Side-chain recognition between a helical minibinder and a Pseudomonas tail fiber assembly protein

The target was a tail fiber assembly protein from Pseudomonas, possibly a single domain of a longer chain.

Target sequence: MKFYGNPEQPTAIYSYEADGSADWVIPKSYVLLDEAGYNAIRAIQAAENALTPEQLIAAALADRDNLLATAALRIAPLQDAVDLDEATPEDIANLKLWKQYRIALNRLEQQTAYPTTINWPVAPN

Its site consisted mainly of an alanine-rich helical face with an adjoining loop near the N-terminus. The binder was a three-helix protein of 71 residues.

Starting binder: SDDEMTPEDRKNIRALLKKMRRKLFKDPRDMKGMKRLIRRAQKKAKSKAAKRLLKPLMEPFSAAEEWLKSQ

Co-folded model of the target and the binder:
Amino acid sequence: MKFYGNPEQPTAIYSYEADGSADWVIPKSYVLLDEAGYNAIRAIQAAENALTPEQLIAAALADRDNLLATAALRIAPLQDAVDLDEATPEDIANLKLWKQYRIALNRLEQQTAYPTTINWPVAPN
Amino acid sequence: SDDEMTPEDRKNIRALLKKMRRKLFKDPRDMKGMKRLIRRAQKKAKSKAAKRLLKPLMEPFSAAEEWLKSQ
């Protein structure tokens, strides 16, 4: 396949048979794309797609899942210390803060302005 | 949060993408000019989401510039 761009619709890419069998239907205003031009237009298309509300929500939830994983790693040893009666007062306080953080992460969808605005909870130290 | 795509960042990125499309057809070999537009948008981006979107956008133009120099 060979690929053409349209200056009047710059995000569009049109494909035609590389052997020339479809050349008679190619509008004269279309521009044959080399590899650099094709890749450039594809990159612009990907960026435009990433701006959709659907993709922005998906990216935010992926970020949330990463933060949840971090919280689980921080909570586990603190919970072990409590379970074994070895927790310091600082361990108990930190455990509460990390659990509150994890709860807030799981409740992003309950925020009043979700998904237009997401107020991200701040991780404990 | 600085992770969230703001309305301002979204507007600025849409404007950048429009400029890039126009420039690509007007001057298809000016990769330095294209990269300059992207860098200006990267400096204006306030959210991590906007910076994350803009980072891979530079790569095709850097690769194209390198290829043209090797010709």

Binder helices 1 and 3 lay against the target from A36 to L51, covering A40, I41, A43, I44 and A47. Binder F25 reached the target loop between G5 and P10, and binder R21 paired with target E48.

All structures and binding outcomes described here were computed, and none came from an experiment. In each round, mutations were made in the reference, the best binder so far, and were carried forward only if the variant replaced it.

Round 1. L53G left predicted binding essentially unchanged, and the starting design remained the reference. The leucine, in helix 3, had rested on target A47, A50 and L51, whereas glycine only grazed A50, L51 and Q55. The binder shifted, losing its hold on target T117 and I118 but gaining contacts with A43 and E35, which may have offset the missing side chain.

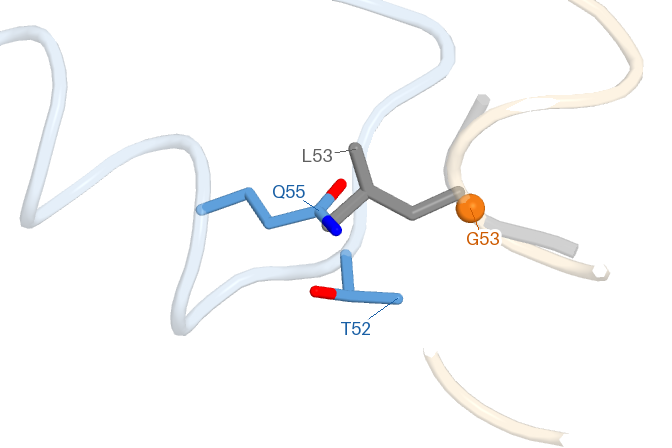
L53G near target T52 and Q55, with the old side chain gray, the new one orange and target residues blue, as in all close-ups. Throughout, dashed lines are the polar contacts of just the one model drawn; only those that persist from model to model count as bonds in the text.

Round 2. L24M with L53A was predicted to impair binding. Binder L24, in helix 1, had covered target A40 and I41, so the pair altered nonpolar contacts on both binding helices. The variant could not be placed reliably on the target, leaving no contacts from which to assign a cause.

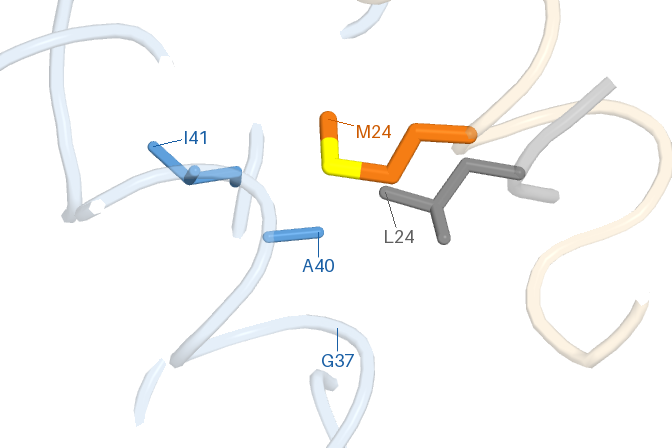
L24M beside target G37, A40 and I41.

Round 3. F25W made the modelled interaction much stronger and became the reference. At the end of helix 1, tryptophan kept the phenylalanine's contacts with target G5, N6, P7 and P10, extended to V31 and L33, and formed a hydrogen bond to the P10 backbone. The indole probably suited this pocket because it offered both a broader ring and an NH donor. The gain came despite the loss of a salt bridge between binder R52 and target D63.

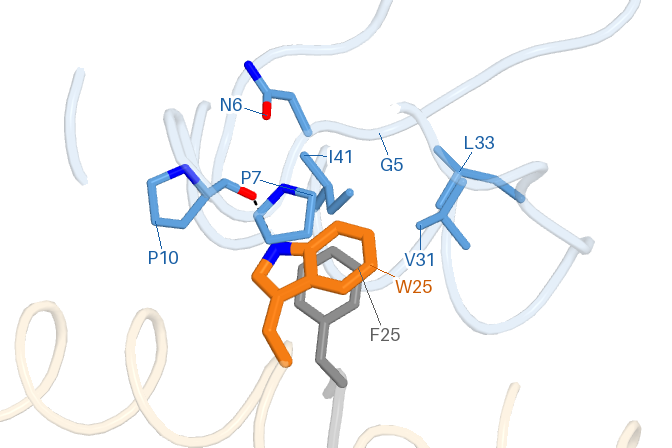
F25W among target G5, N6, P7, P10, V31, L33 and I41.

Round 4. R29F, L53I and F61Q together reduced predicted binding. Binder R29, in the loop after helix 1, had formed a salt bridge with target D34, and binder F61, in helix 3, had covered target A40. Neither replacement made a lasting contact, while isoleucine at 53 kept target A47 and A50 but lost L51. Any of these losses could have contributed.

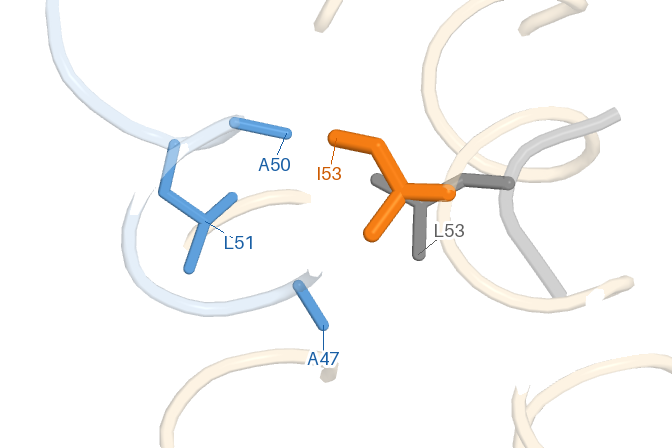
L53I with target A47, A50 and L51.

Round 5. With M20L and R29M, the modelled interaction got weaker. Binder M20, in helix 1, had lain against target I44, which the shorter, branched leucine scarcely reached. Methionine at 29 had no charge with which to pair with target D34, and binder contacts with target A47 and I118 also lapsed. Lost packing and lost charge pairing could not be told apart.

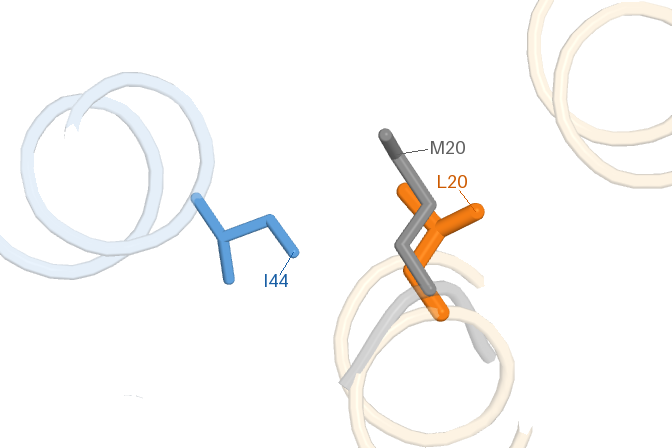
M20L next to target I44.

Round 6. L24M combined with L57I was predicted to be damaging. Methionine spread from target I41 onto A40 and I44, while isoleucine, in helix 3, kept A47 and exchanged A43 for L51. However, binder W25 lost target L33, and binder L53 left A47 and A50 for L56. Broader contact at one position apparently came at a cost to packing elsewhere.

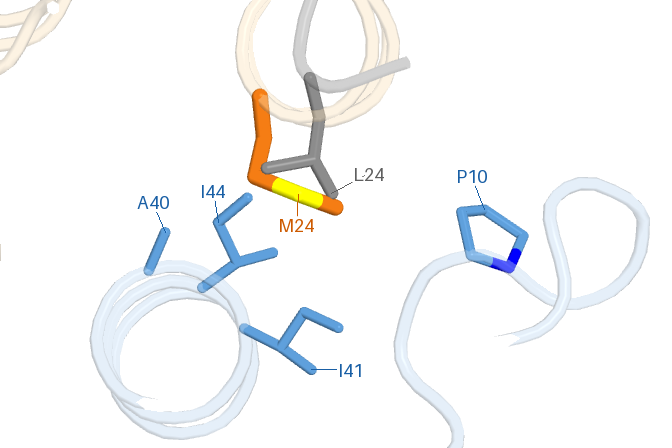
L24M with target P10, A40, I41 and I44.

Round 7. M5L, P7G and R29H were predicted to be tolerated, and the reference stayed as it was. Binder M5 and P7, near the N-terminus, had only brushed target L51 and T117, so little was given up when those contacts disappeared. Histidine at 29 replaced the salt bridge to target D34 with a hydrogen bond, suggesting that a polar partner could suffice there.

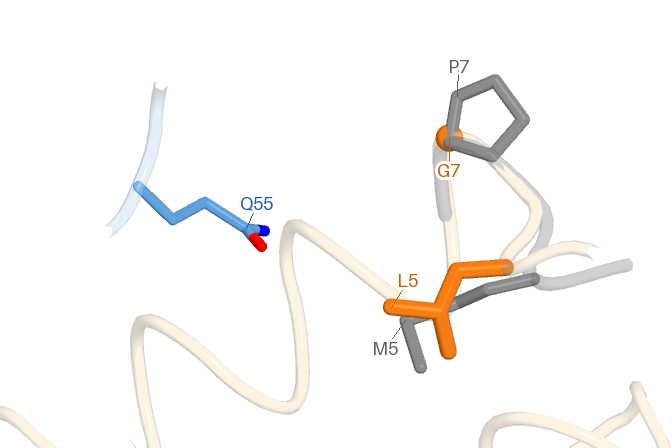
M5L and P7G, shown with target Q55.

Round 8. L24V on its own reduced predicted binding. Leucine had packed against target I41, but valine, one carbon shorter, only skimmed A40, I41 and I44. Neighboring binder W25 picked up I41, which seemingly did not make up for the looser fit in this background.

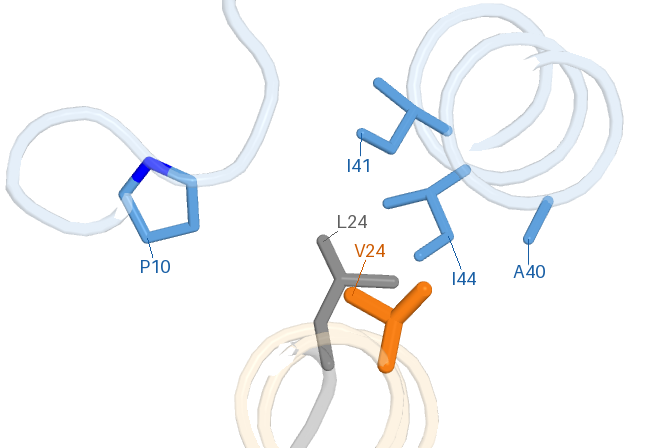
L24V facing target P10, A40, I41 and I44.

Round 9. R14Q, L24V and L57M together were predicted to improve binding, and all three entered the reference. Valine now settled on target I44, with binder W25 again taking I41. Methionine at 57 kept target A47 without A43, and glutamine at 14, in helix 1, grazed target L51 just as arginine had. Since L24V alone had been unfavorable, the benefit presumably depended on one or both of its companions, though the contacts did not show how.

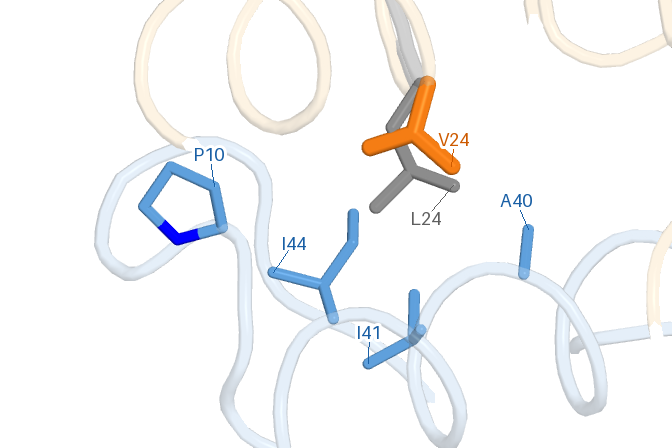
L24V alongside target P10, A40, I41 and I44.

Round 10. W67R made the modelled interaction far weaker. Near the end of helix 3, the tryptophan had lain across target D34, E35 and A36 and hydrogen-bonded to E35. Arginine formed a salt bridge with E35 but touched neither of its neighbors. An exposed ion pair, competing with water, was probably a poor substitute for the surface covered by the ring.

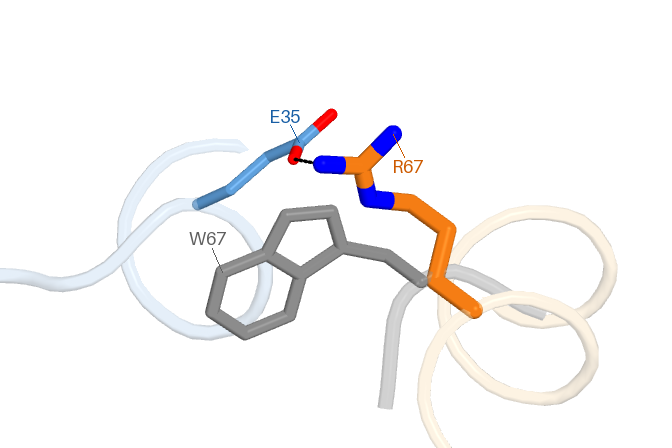
W67R beside target E35.

Round 11. V24R with F61W was predicted to impair binding severely. Binder V24 had contacted target I44, and binder F61 had covered target A40 and A43. No dependable arrangement of the complex emerged. A charge on this nonpolar face or an oversized ring could each have been responsible, but neither was tested alone.

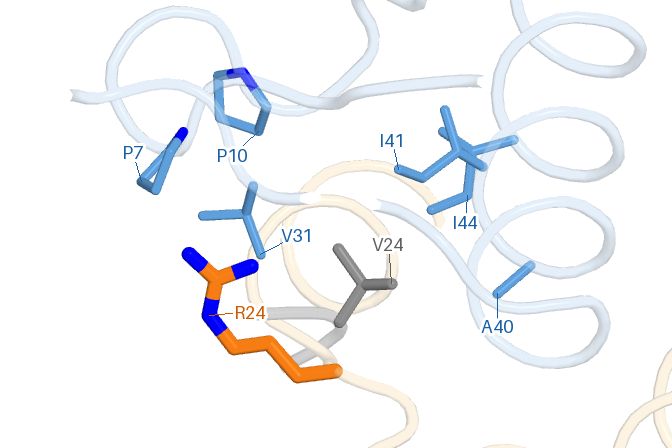
V24R overlaid on the reference pose, with target P7, P10, V31, A40, I41 and I44.

Round 12. After M5K, Q14N and R21M, predicted binding was greatly reduced. Methionine at 21, in helix 1, packed against target P10, T11 and I44 but could not keep the arginine's salt bridge with E48. Lysine at 5 lost target L51, which asparagine at 14 still grazed. Binder V24, W25 and W67 each lost a contact as well, and a restored bridge from binder R52 to target D63 did not rescue the variant. The broken E48 pair was a plausible but unproven cause.

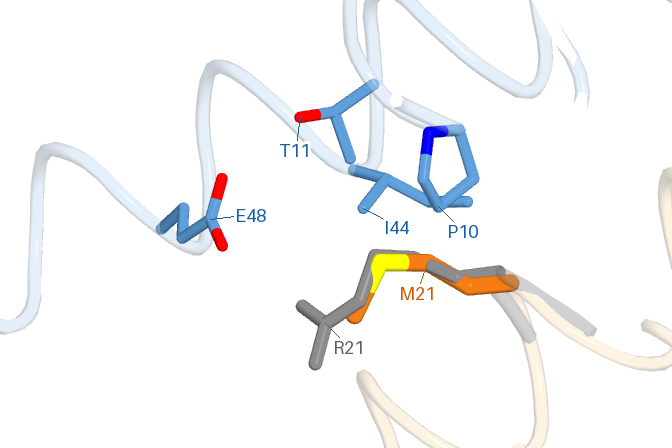
R21M with target P10, T11, I44 and E48.

Round 13. W67F was predicted to be highly damaging. Phenylalanine touched target E35 and N39 but lost D34 and A36, and it had no donor for the hydrogen bond to E35. The binder shifted, with its L17 and L53 leaving target A47 and its A64 leaving target A36. Aromatic character alone seemed insufficient, pointing to the indole's size, its NH or both.

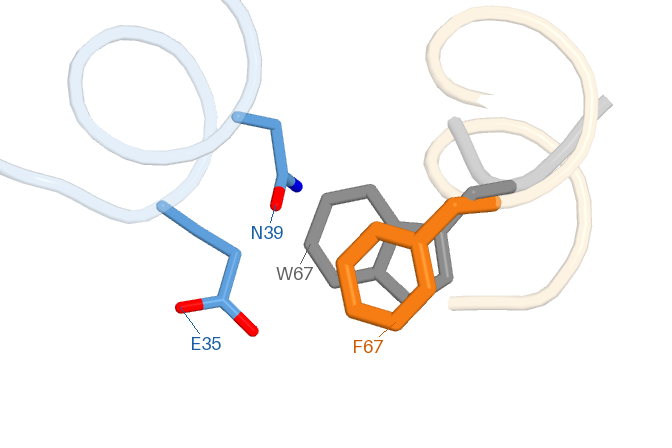
W67F against target E35 and N39.

Round 14. Q14R, a return to the starting residue, sharply reduced predicted binding. Glutamine had made only glancing contact with target L51, and arginine made no persistent contact, while binder R21 gained target P10. These small differences did not explain so large an effect. The single reversion nevertheless showed that glutamine mattered to the prediction in this background.

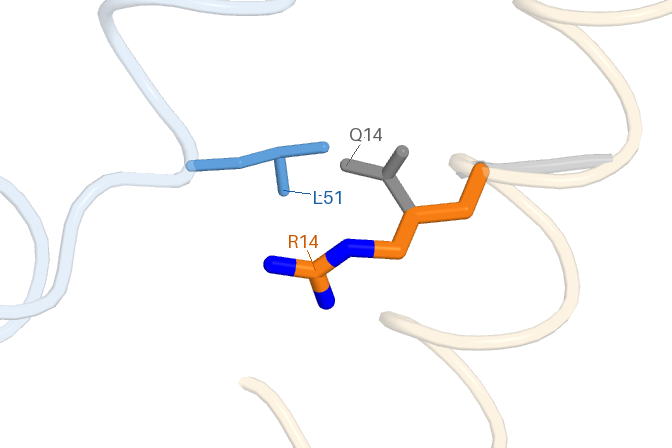
Q14R near target L51.

Round 15. With P60E and A64Q, both in helix 3, the modelled interaction became much weaker. Glutamate kept the proline's contact with target A43 but lost N39. Glutamine hydrogen-bonded to target N39 while giving up the alanine's contact with A36. Binder L68 also lost A36, and binder W67 lost target D34 and its hydrogen bond to E35. The longer side chains may have pushed this end of the helix off its seat.

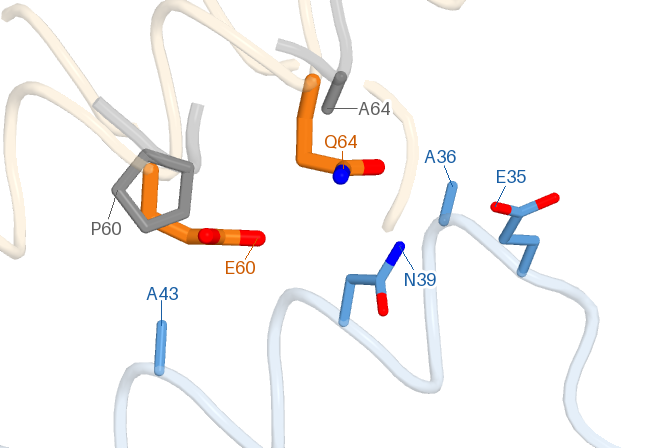
A64Q and P60E with target E35, A36, N39 and A43.

Round 16. K19E with P60A was predicted to be advantageous, and the variant became the reference. Position 19, in helix 1, made no steady target contact with either residue, and alanine at 60 touched target N39 and A43 more lightly than proline had. Binder R21 gained target P10 and a hydrogen bond to T11, and binder M31 reached target A36, although binder L53 and F61 each shed a contact. The benefit may have been indirect, through a more regular helix 3 or a better charge balance on the lysine-rich binder.

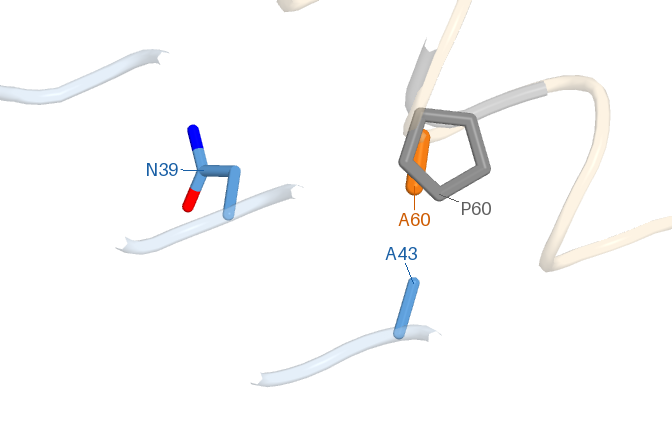
P60A opposite target N39 and A43.

Round 17. W67K was predicted to impair binding strongly. Lysine held none of the tryptophan's contacts with target D34, E35 and A36, and binder A64 lost A36 too. Small packing gains elsewhere did not compensate. As with arginine, a positive charge near two acidic residues apparently could not replace a broad, hydrogen-bonding ring.

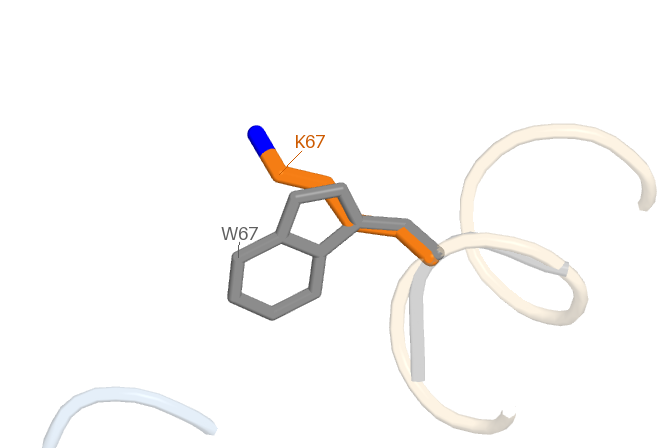
W67K, with no target residue close enough to be drawn.

Round 18. Q14R, W25M and F61M together left predicted binding far weaker. In the reference, binder Q14 had come to rest on target Q55, binder W25 filled the loop pocket, and binder F61 covered target A40 and I44. The variant had no trustworthy pose. Removing two rings was a likely burden, but Q14R had already been very unfavorable alone, so the blame could not be divided.

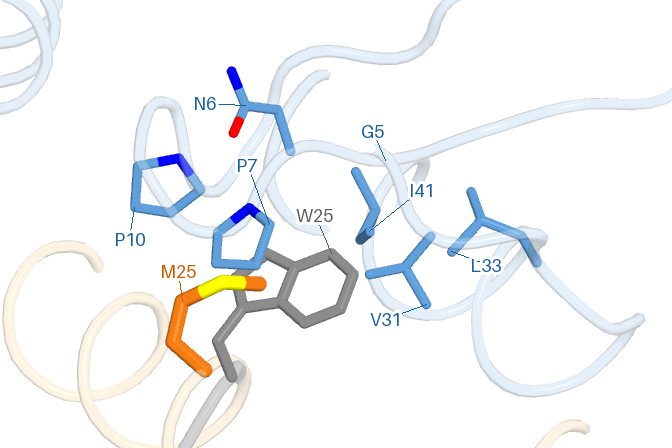
W25M overlaid on the reference pose, with target G5, N6, P7, P10, V31, L33 and I41.

The best design overall was the reference from round 16, carrying R14Q, K19E, L24V, F25W, L57M and P60A. Its interface was modelled with confidence, and its predicted binding was far stronger than that of the starting design.

Final binder: SDDEMTPEDRKNIQALLKEMRRKVWKDPRDMKGMKRLIRRAQKKAKSKAAKRLLKPMMEAFSAAEEWLKSQ

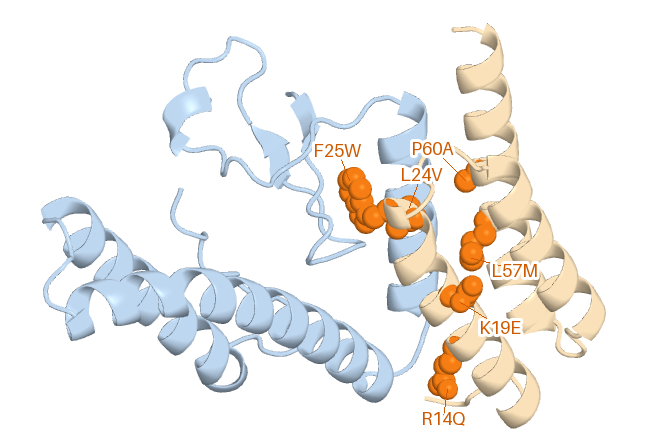
The final complex, with the target pale blue, the binder pale orange and side chains that differ from the start as orange spheres.

The predictions most clearly favored two tryptophans, each combining broad packing with a hydrogen bond. Binder W25 filled the pocket formed by target G5 to P7, P10, V31, L33 and I41, while binder W67 covered target D34 to A36. Phenylalanine was inferior at both positions, as were arginine and lysine at 67. Glutamine was preferred to arginine at binder position 14, for reasons the contacts left unclear.

Along the target helix, from A40 to L51, the favored designs presented nonpolar side chains at binder positions 13, 17, 20, 24, 53, 57 and 61. Valine at 24 succeeded only alongside other mutations, and the leucine at 53 appeared dispensable in the starting design. Evidence from combined mutations, and therefore less certain, supported arginine at binder position 21 for target E48, a hydrogen-bonding or positive residue at 29 for target D34, and small residues at 60 and 64. The predictions argued against placing charged or long polar groups on the nonpolar face, and against trading close packing for a single new salt bridge or hydrogen bond.